Reshaping the interface of a minibinder for ApaG

The surface of the protein ApaG that this binder covered was mostly beta sheet, with an exposed strand edge, hydrophobic patches on either side and scattered charges around the rim. The binder was a 76-residue miniprotein.

Target sequence: MYRALTRDIEVTVEPYYLEEQSDPDDSRYVWGYRIVISNHSEIAVRLMTRYWHITDENGQVDEVSGPGVIGEQPLLNPGDTYEYSSGCPLDTPSGVMFGHYSMEAEDGETFNVAIPAFSLDSPGLVRTLN

Starting binder sequence: KKVKYKGKTFRIIKTPDAYLLRERNGNKEKAALILPKSRRSDEETKKWFRIFLRVFFKRRFGGIPEEVLKELEEQL

Predicted starting complex, target first:
Amino acid sequence: MYRALTRDIEVTVEPYYLEEQSDPDDSRYVWGYRIVISNHSEIAVRLMTRYWHITDENGQVDEVSGPGVIGEQPLLNPGDTYEYSSGCPLDTPSGVMFGHYSMEAEDGETFNVAIPAFSLDSPGLVRTLN
Amino acid sequence: KKVKYKGKTFRIIKTPDAYLLRERNGNKEKAALILPKSRRSDEETKKWFRIFLRVFFKRRFGGIPEEVLKELEEQL
Repeated sequence: MYRALTRDIEVTVEPYYLEEQSDPDDSRYVWGYRIVISNHSEIAVRLMTRYWHITDENGQVDEVSGPGVIGEQPLLNPGDTYEYSSGCPLDTPSGVMFGHYSMEAEDGETFNVAIPAFSLDSPGLVRTLN
Repeated sequence: KKVKYKGKTFRIIKTPDAYLLRERNGNKEKAALILPKSRRSDEETKKWFRIFLRVFFKRRFGGIPEEVLKELEEQL
């Protein structure tokens, strides 16, 4: 479980390796992850856009940006949470993801909320028994 | 277009930058699963989205009947 807090907006990420969907012999490593965004502040915010930075073991970088949640930019009132899932296939047994969400406060101010950097790790496959 | 399962309604939304599974429970809607297109082709992204659909339903509801999943996948 990874966590970041920005202006009382909490982002947690739970990554999980998908062994059944992975095939190390074919350089295929698959993770799912669950994100929870919680508004602990006293101000309503709207999730406008998202940005992701993804790095594999070879230093290959992939960047993804776009509207927050499709045509639906969720409004988070004080005390609200928003949860969704996604996935990440890589060609390497590990990698790192991080990013941010752009939020708009009820007064029109925009600001970035950090997505905590988190590791994508596969179980035991890169370790040798010595 | 809309598929019912376990008291909820699901549909697939395609945008220029992502595939989404939209879930409706009563009057509440959310994007339950989001898969960005990234640098992959549209066809490769669609292939992964089918995989993540199955993973989503397995984790959330313990599975999904193949015929119901097929109805959802036909929207891709």

At the start, the binder's fourth strand paired with the target's sheet, with binder Ala32 and Ile34 making backbone hydrogen bonds to target Ser85. The binder's helix laid Trp48 and Phe52 over a patch that included target Leu18, Val30 and Pro89.

All structures and outcomes here were computed by structure prediction, and none was measured. Each variant was built on the best design so far, called the reference, and compared with it.

1. The first variant combined I34V, R39K and K47E. Binder Ile34 rested against target Val69 and Tyr84, loop residue Arg39 formed a salt bridge with target Asp62, and Lys47 on the helix had no steady partner. The combination is worth a look, because it hardly moved predicted binding. Val34 kept the backbone pairing and touched target Ile70 and Tyr84, while Lys39 stayed against target Asp62. These conservative replacements probably did much the same job as the originals, and the starting design remained the reference.

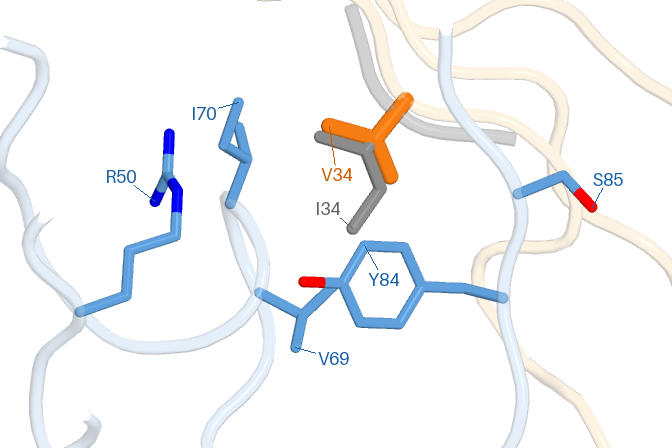
I34V is shown with the old side chain in gray, the new one in orange, and target residues including Val69, Ile70 and Tyr84 in blue. Dashes in these pictures mark polar contacts in a single prediction; the description keeps to bonds found in a majority of the models.

2. Next came E29K, A32L and R59L. On the fourth strand, Glu29 had no steady contact and Ala32 paired with target Ser85, while Arg59 on the helix leaned on target Tyr16. In this mutant, predicted binding was diminished, and the swaps were dropped. Both leucines kept the earlier contacts. Lys29 gained a salt bridge to target Glu72, but binder Arg22 lost its own, and binder Lys30 left target Tyr82. The new charge pair seems only to have replaced an old one, though no single swap could be blamed.

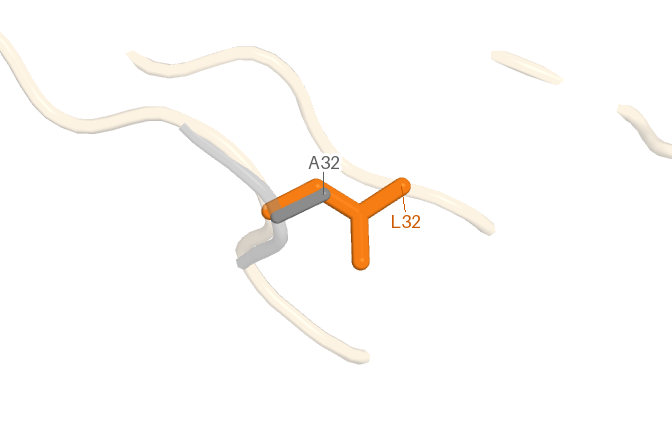
A32L is shown, with no target residue near enough to be drawn.

3. A31F changed a fourth-strand alanine whose backbone hydrogen-bonded to target Tyr82. For binding to the target, it was predicted to be detrimental, and it was not kept. Phe31 reached target Val69 and Glu72, but binder Ser38 and Arg39 lost their hold on target Asp62. The bulky ring may have shifted the binder, adding contact at one end of the strand at the expense of the other.

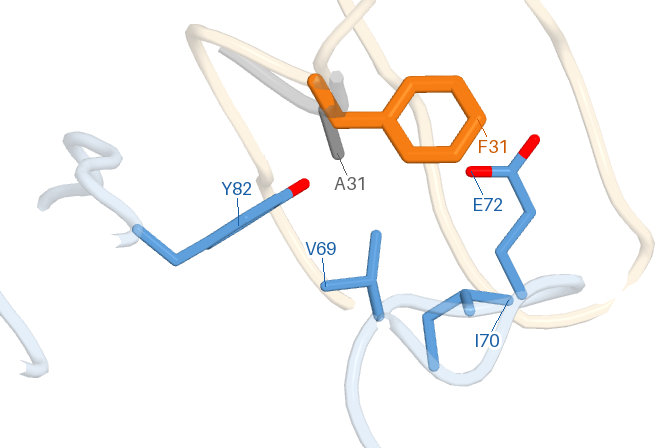
A31F is shown with target Val69, Ile70, Glu72 and Tyr82.

4. K30R replaced a fourth-strand lysine that lay against target Tyr82. According to the structural model, it slightly increased binding, and this variant became the reference. Arg30 kept the tyrosine contact and added a hydrogen bond to the backbone of target Glu83. Arginine's longer reach and extra hydrogen-bond donors plausibly accounted for the gain.

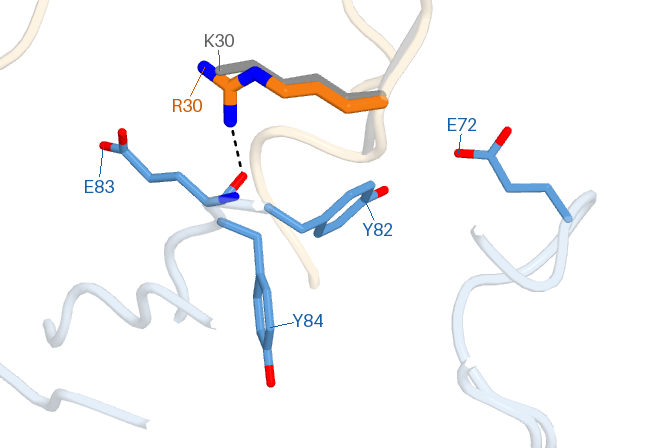
K30R is shown with target Glu72, Tyr82, Glu83 and Tyr84.

5. T15W and R39H altered Thr15, which touched target Ile70 from the second strand, and Arg39, which met target Gln60 and Asp62. When the pair was modeled, the complex was greatly destabilized, so the reference stood. Trp15 covered target Ile70 and Gly71, and His39 made a hydrogen bond to target Asp62 in place of the salt bridge. Like charges also drew close, with binder Glu29 near target Glu72 and binder Lys47 near target Arg28. The large tryptophan may have disturbed the fit, but its effect was not isolated.

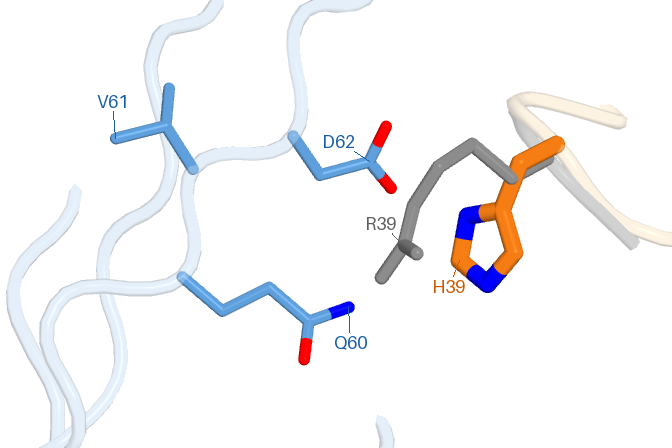
R39H is shown with target Gln60, Val61 and Asp62.

6. T15L, L33N and R39Y changed the same two positions along with Leu33, which sat against target Ser85 from the fourth strand. Following these swaps, the complex showed severely impaired binding in the prediction, and they were discarded. The binder could no longer be placed reliably, so its contacts offered no explanation. Sharing two positions with the previous variant made those suspect, although a polar residue at binder position 33 could also have contributed.

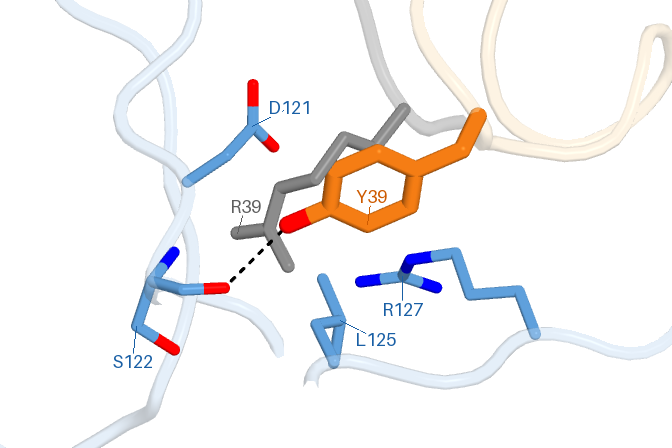
R39Y is shown with target Asp121, Ser122, Leu125 and Arg127, with the reference binder superimposed on the variant's pose.

7. Another variant carried S38K, W48M and R59I. Loop residue Ser38 hydrogen-bonded to target Asp62. On the helix, Trp48 covered target Arg28, Val30 and Pro89, while Arg59 touched target Tyr16 and, in this reference, paired with target Glu14. The set deserves attention because it sharply impaired predicted binding, leaving the reference unchanged. The binder's position was too uncertain to read new contacts. Losing a broad aromatic surface and a salt bridge together was a plausible cause, but the three swaps could not be separated.

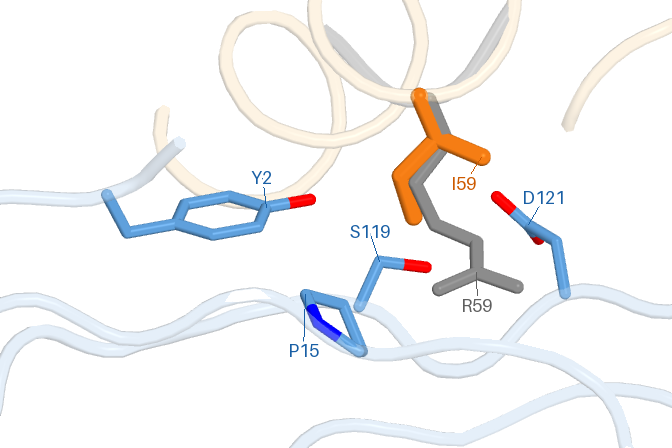
R59I is shown with target Tyr2, Pro15, Ser119 and Asp121, with the reference binder superimposed on the variant's pose.

8. R22N and F56E replaced a third-strand arginine that formed a salt bridge with target Glu72 and a helix phenylalanine that grazed target Ser85. In this mutant, predicted binding was roughly preserved, and neither swap was carried forward. Asn22 only brushed target Ile70, while Glu56 hydrogen-bonded to target Ser85 and binder Arg40 to the backbone of target Pro89. Either these bonds made up for the salt bridge, or it had contributed little.

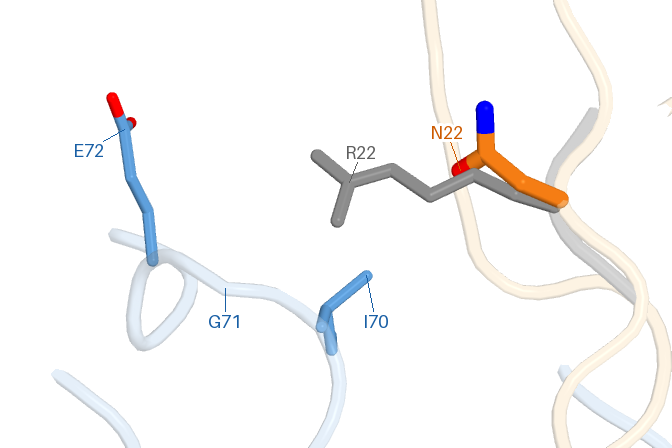
R22N is shown with target Ile70, Gly71 and Glu72.

9. E29R, R39S and I51T were made together. Binder Glu29 had no steady partner, Arg39 met target Gln60 and Asp62, and Ile51 on the helix touched target Gln21. For predicted binding, the combination was about neutral, and the reference stayed. Arg29 paired with target Glu72, Ser39 hydrogen-bonded to target Asp62, and Thr51 still met target Gln21. Arg39 thus appeared replaceable, at least in this company, which pointed tentatively to binder Thr15 as the sensitive position in variants 5 and 6.

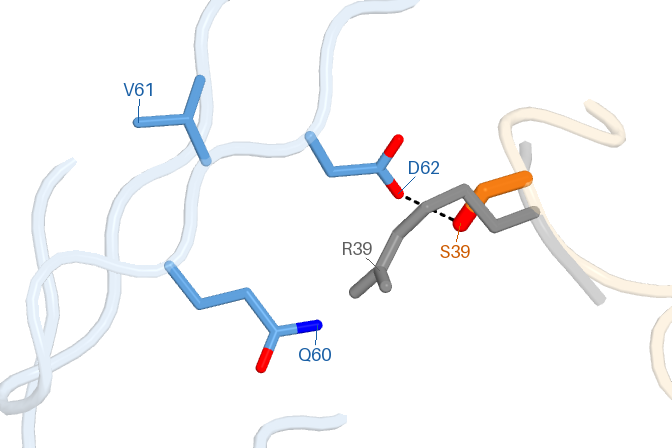
R39S is shown with target Gln60, Val61 and Asp62.

10. R22F and I34V changed the arginine paired with target Glu72 and the isoleucine resting on target Val69 and Tyr84. According to the structural model, they left binding essentially unaffected, and they were not adopted. Phe22 lay against target Val69 and Glu72, while Val34 lost target Val69 but kept its other contacts. Nonpolar contact may have substituted for the charge pair, which again seemed dispensable.

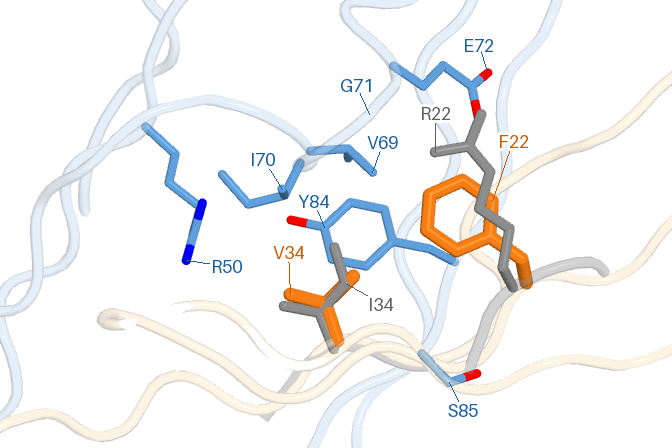
I34V and R22F are shown with target residues including Val69, Ile70, Glu72 and Tyr84.

11. L20G and S38G removed the side chains of Leu20, which pressed on target Ile70 from the third strand, and Ser38, which hydrogen-bonded to target Asp62. When they were modeled, the complex was stabilized, and both entered the reference. Gly20 only skimmed target Ile70, and Gly38 scarcely reached target Val64, so these contacts did not explain the gain. Glycine's small size and flexible backbone may have let the binder settle more comfortably, but neither swap was tested alone.

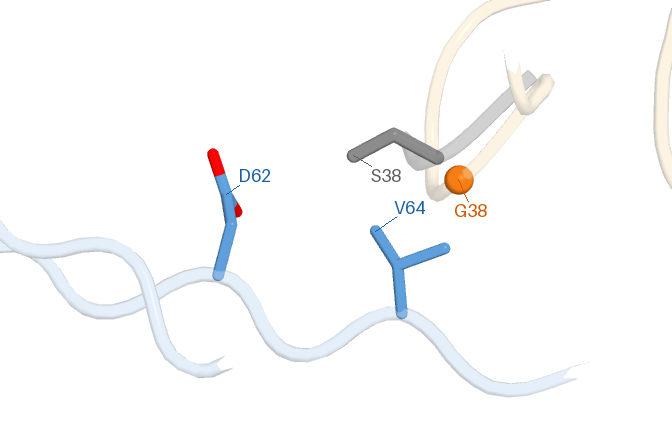
S38G is shown with target Asp62 and Val64.

12. P36D and K47E changed Pro36, which touched target Val64 from the end of the fourth strand, and Lys47, which still lacked a steady contact. Following these swaps, the complex showed about the same predicted binding, and the reference was retained. Asp36 stayed on target Val64 and formed a salt bridge with target Arg50. However, binder Asp17 lost its bridge to that arginine, and binder Arg30 moved its hydrogen bond from the backbone of target Glu83 to that of target Thr81. The exchanges probably canceled out.

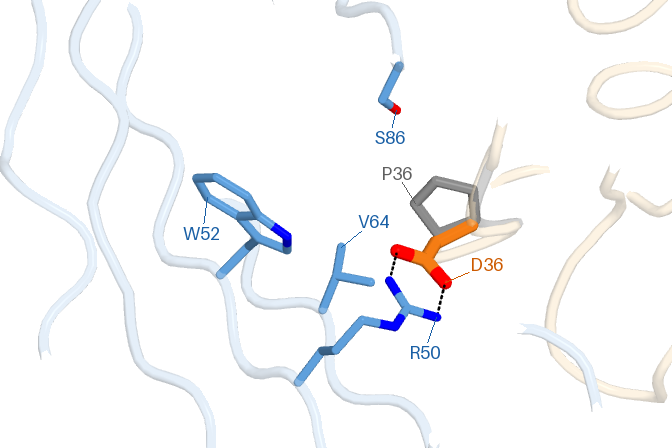
P36D is shown with target Arg50, Trp52, Val64 and Ser86.

13. P36D was then combined with R60Y and L76Q. Pro36 touched target Val64, while neither Arg60 on the helix nor Leu76 at the binder's end had a steady contact. This trio is worth a look, because it slightly improved predicted binding and became the reference. Asp36 again took over target Arg50 from binder Asp17, but this time binder Arg30 kept its bond to target Glu83. Tyr60 lightly touched target Arg34 and Ser85, and binder Phe52 gained contact with target Cys88. A snugger helix may have helped, though no one swap could take the credit.

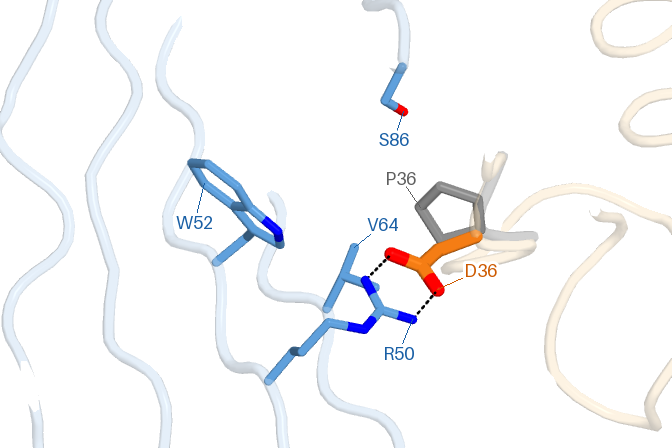
P36D is shown beside target Arg50, Trp52, Val64 and Ser86.

14. R59Y replaced the helix arginine lying against target Tyr16. In this mutant, predicted binding was diminished, and the swap was dropped. Tyr59 instead touched and hydrogen-bonded to target Arg34, while binder Phe52 lost target Cys88 and binder Ile13 lost target Ile70. Leucine had kept the target Tyr16 contact in variant 2, which also fared worse, so arginine's charge or reach may have mattered as well as its packing.

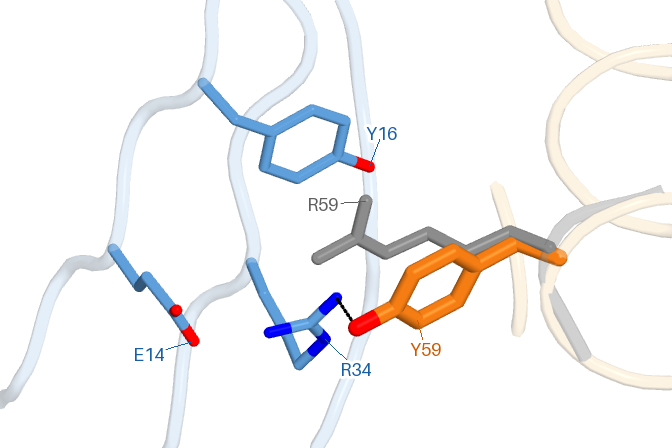
R59Y is shown with target Glu14, Tyr16 and Arg34.

The best design was variant 13, carrying L20G, K30R, P36D, S38G, R60Y and L76Q. Its interface was modeled with confidence, and its predicted binding was far better than that of the start.

Final binder sequence: KKVKYKGKTFRIIKTPDAYGLRERNGNKERAALILDKGRRSDEETKKWFRIFLRVFFKRYFGGIPEEVLKELEEQQ

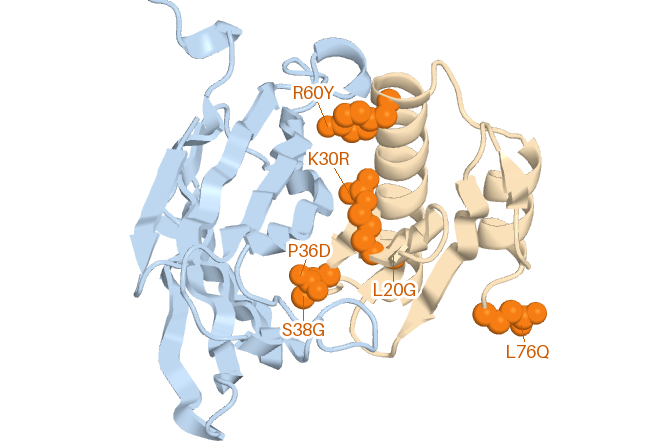
The whole final complex is shown with the target in pale blue, the binder in pale orange, and side chains that differ from the start as orange spheres.

Against this target, the predictions favored a binder strand, residues 30 to 34, paired with the sheet edge around target Ser85, and a helix with Trp48 and Phe52 covering the neighboring hydrophobic patch. Single swaps supported arginine at binder positions 30 and 59 and a small side chain at 31. Glycines at 20 and 38 were favored as a pair, and Asp36, facing target Arg50, only together with Tyr60 and Gln76. The salt bridges from binder positions 22 and 39 appeared replaceable, and new charge pairs offered little when they displaced existing ones. The predictions argued against a bulky ring at binder position 31 and against replacing Arg59. Less certainly, since the evidence came from combined swaps, they also disfavored enlarging binder Thr15 or giving up Leu33 or Trp48.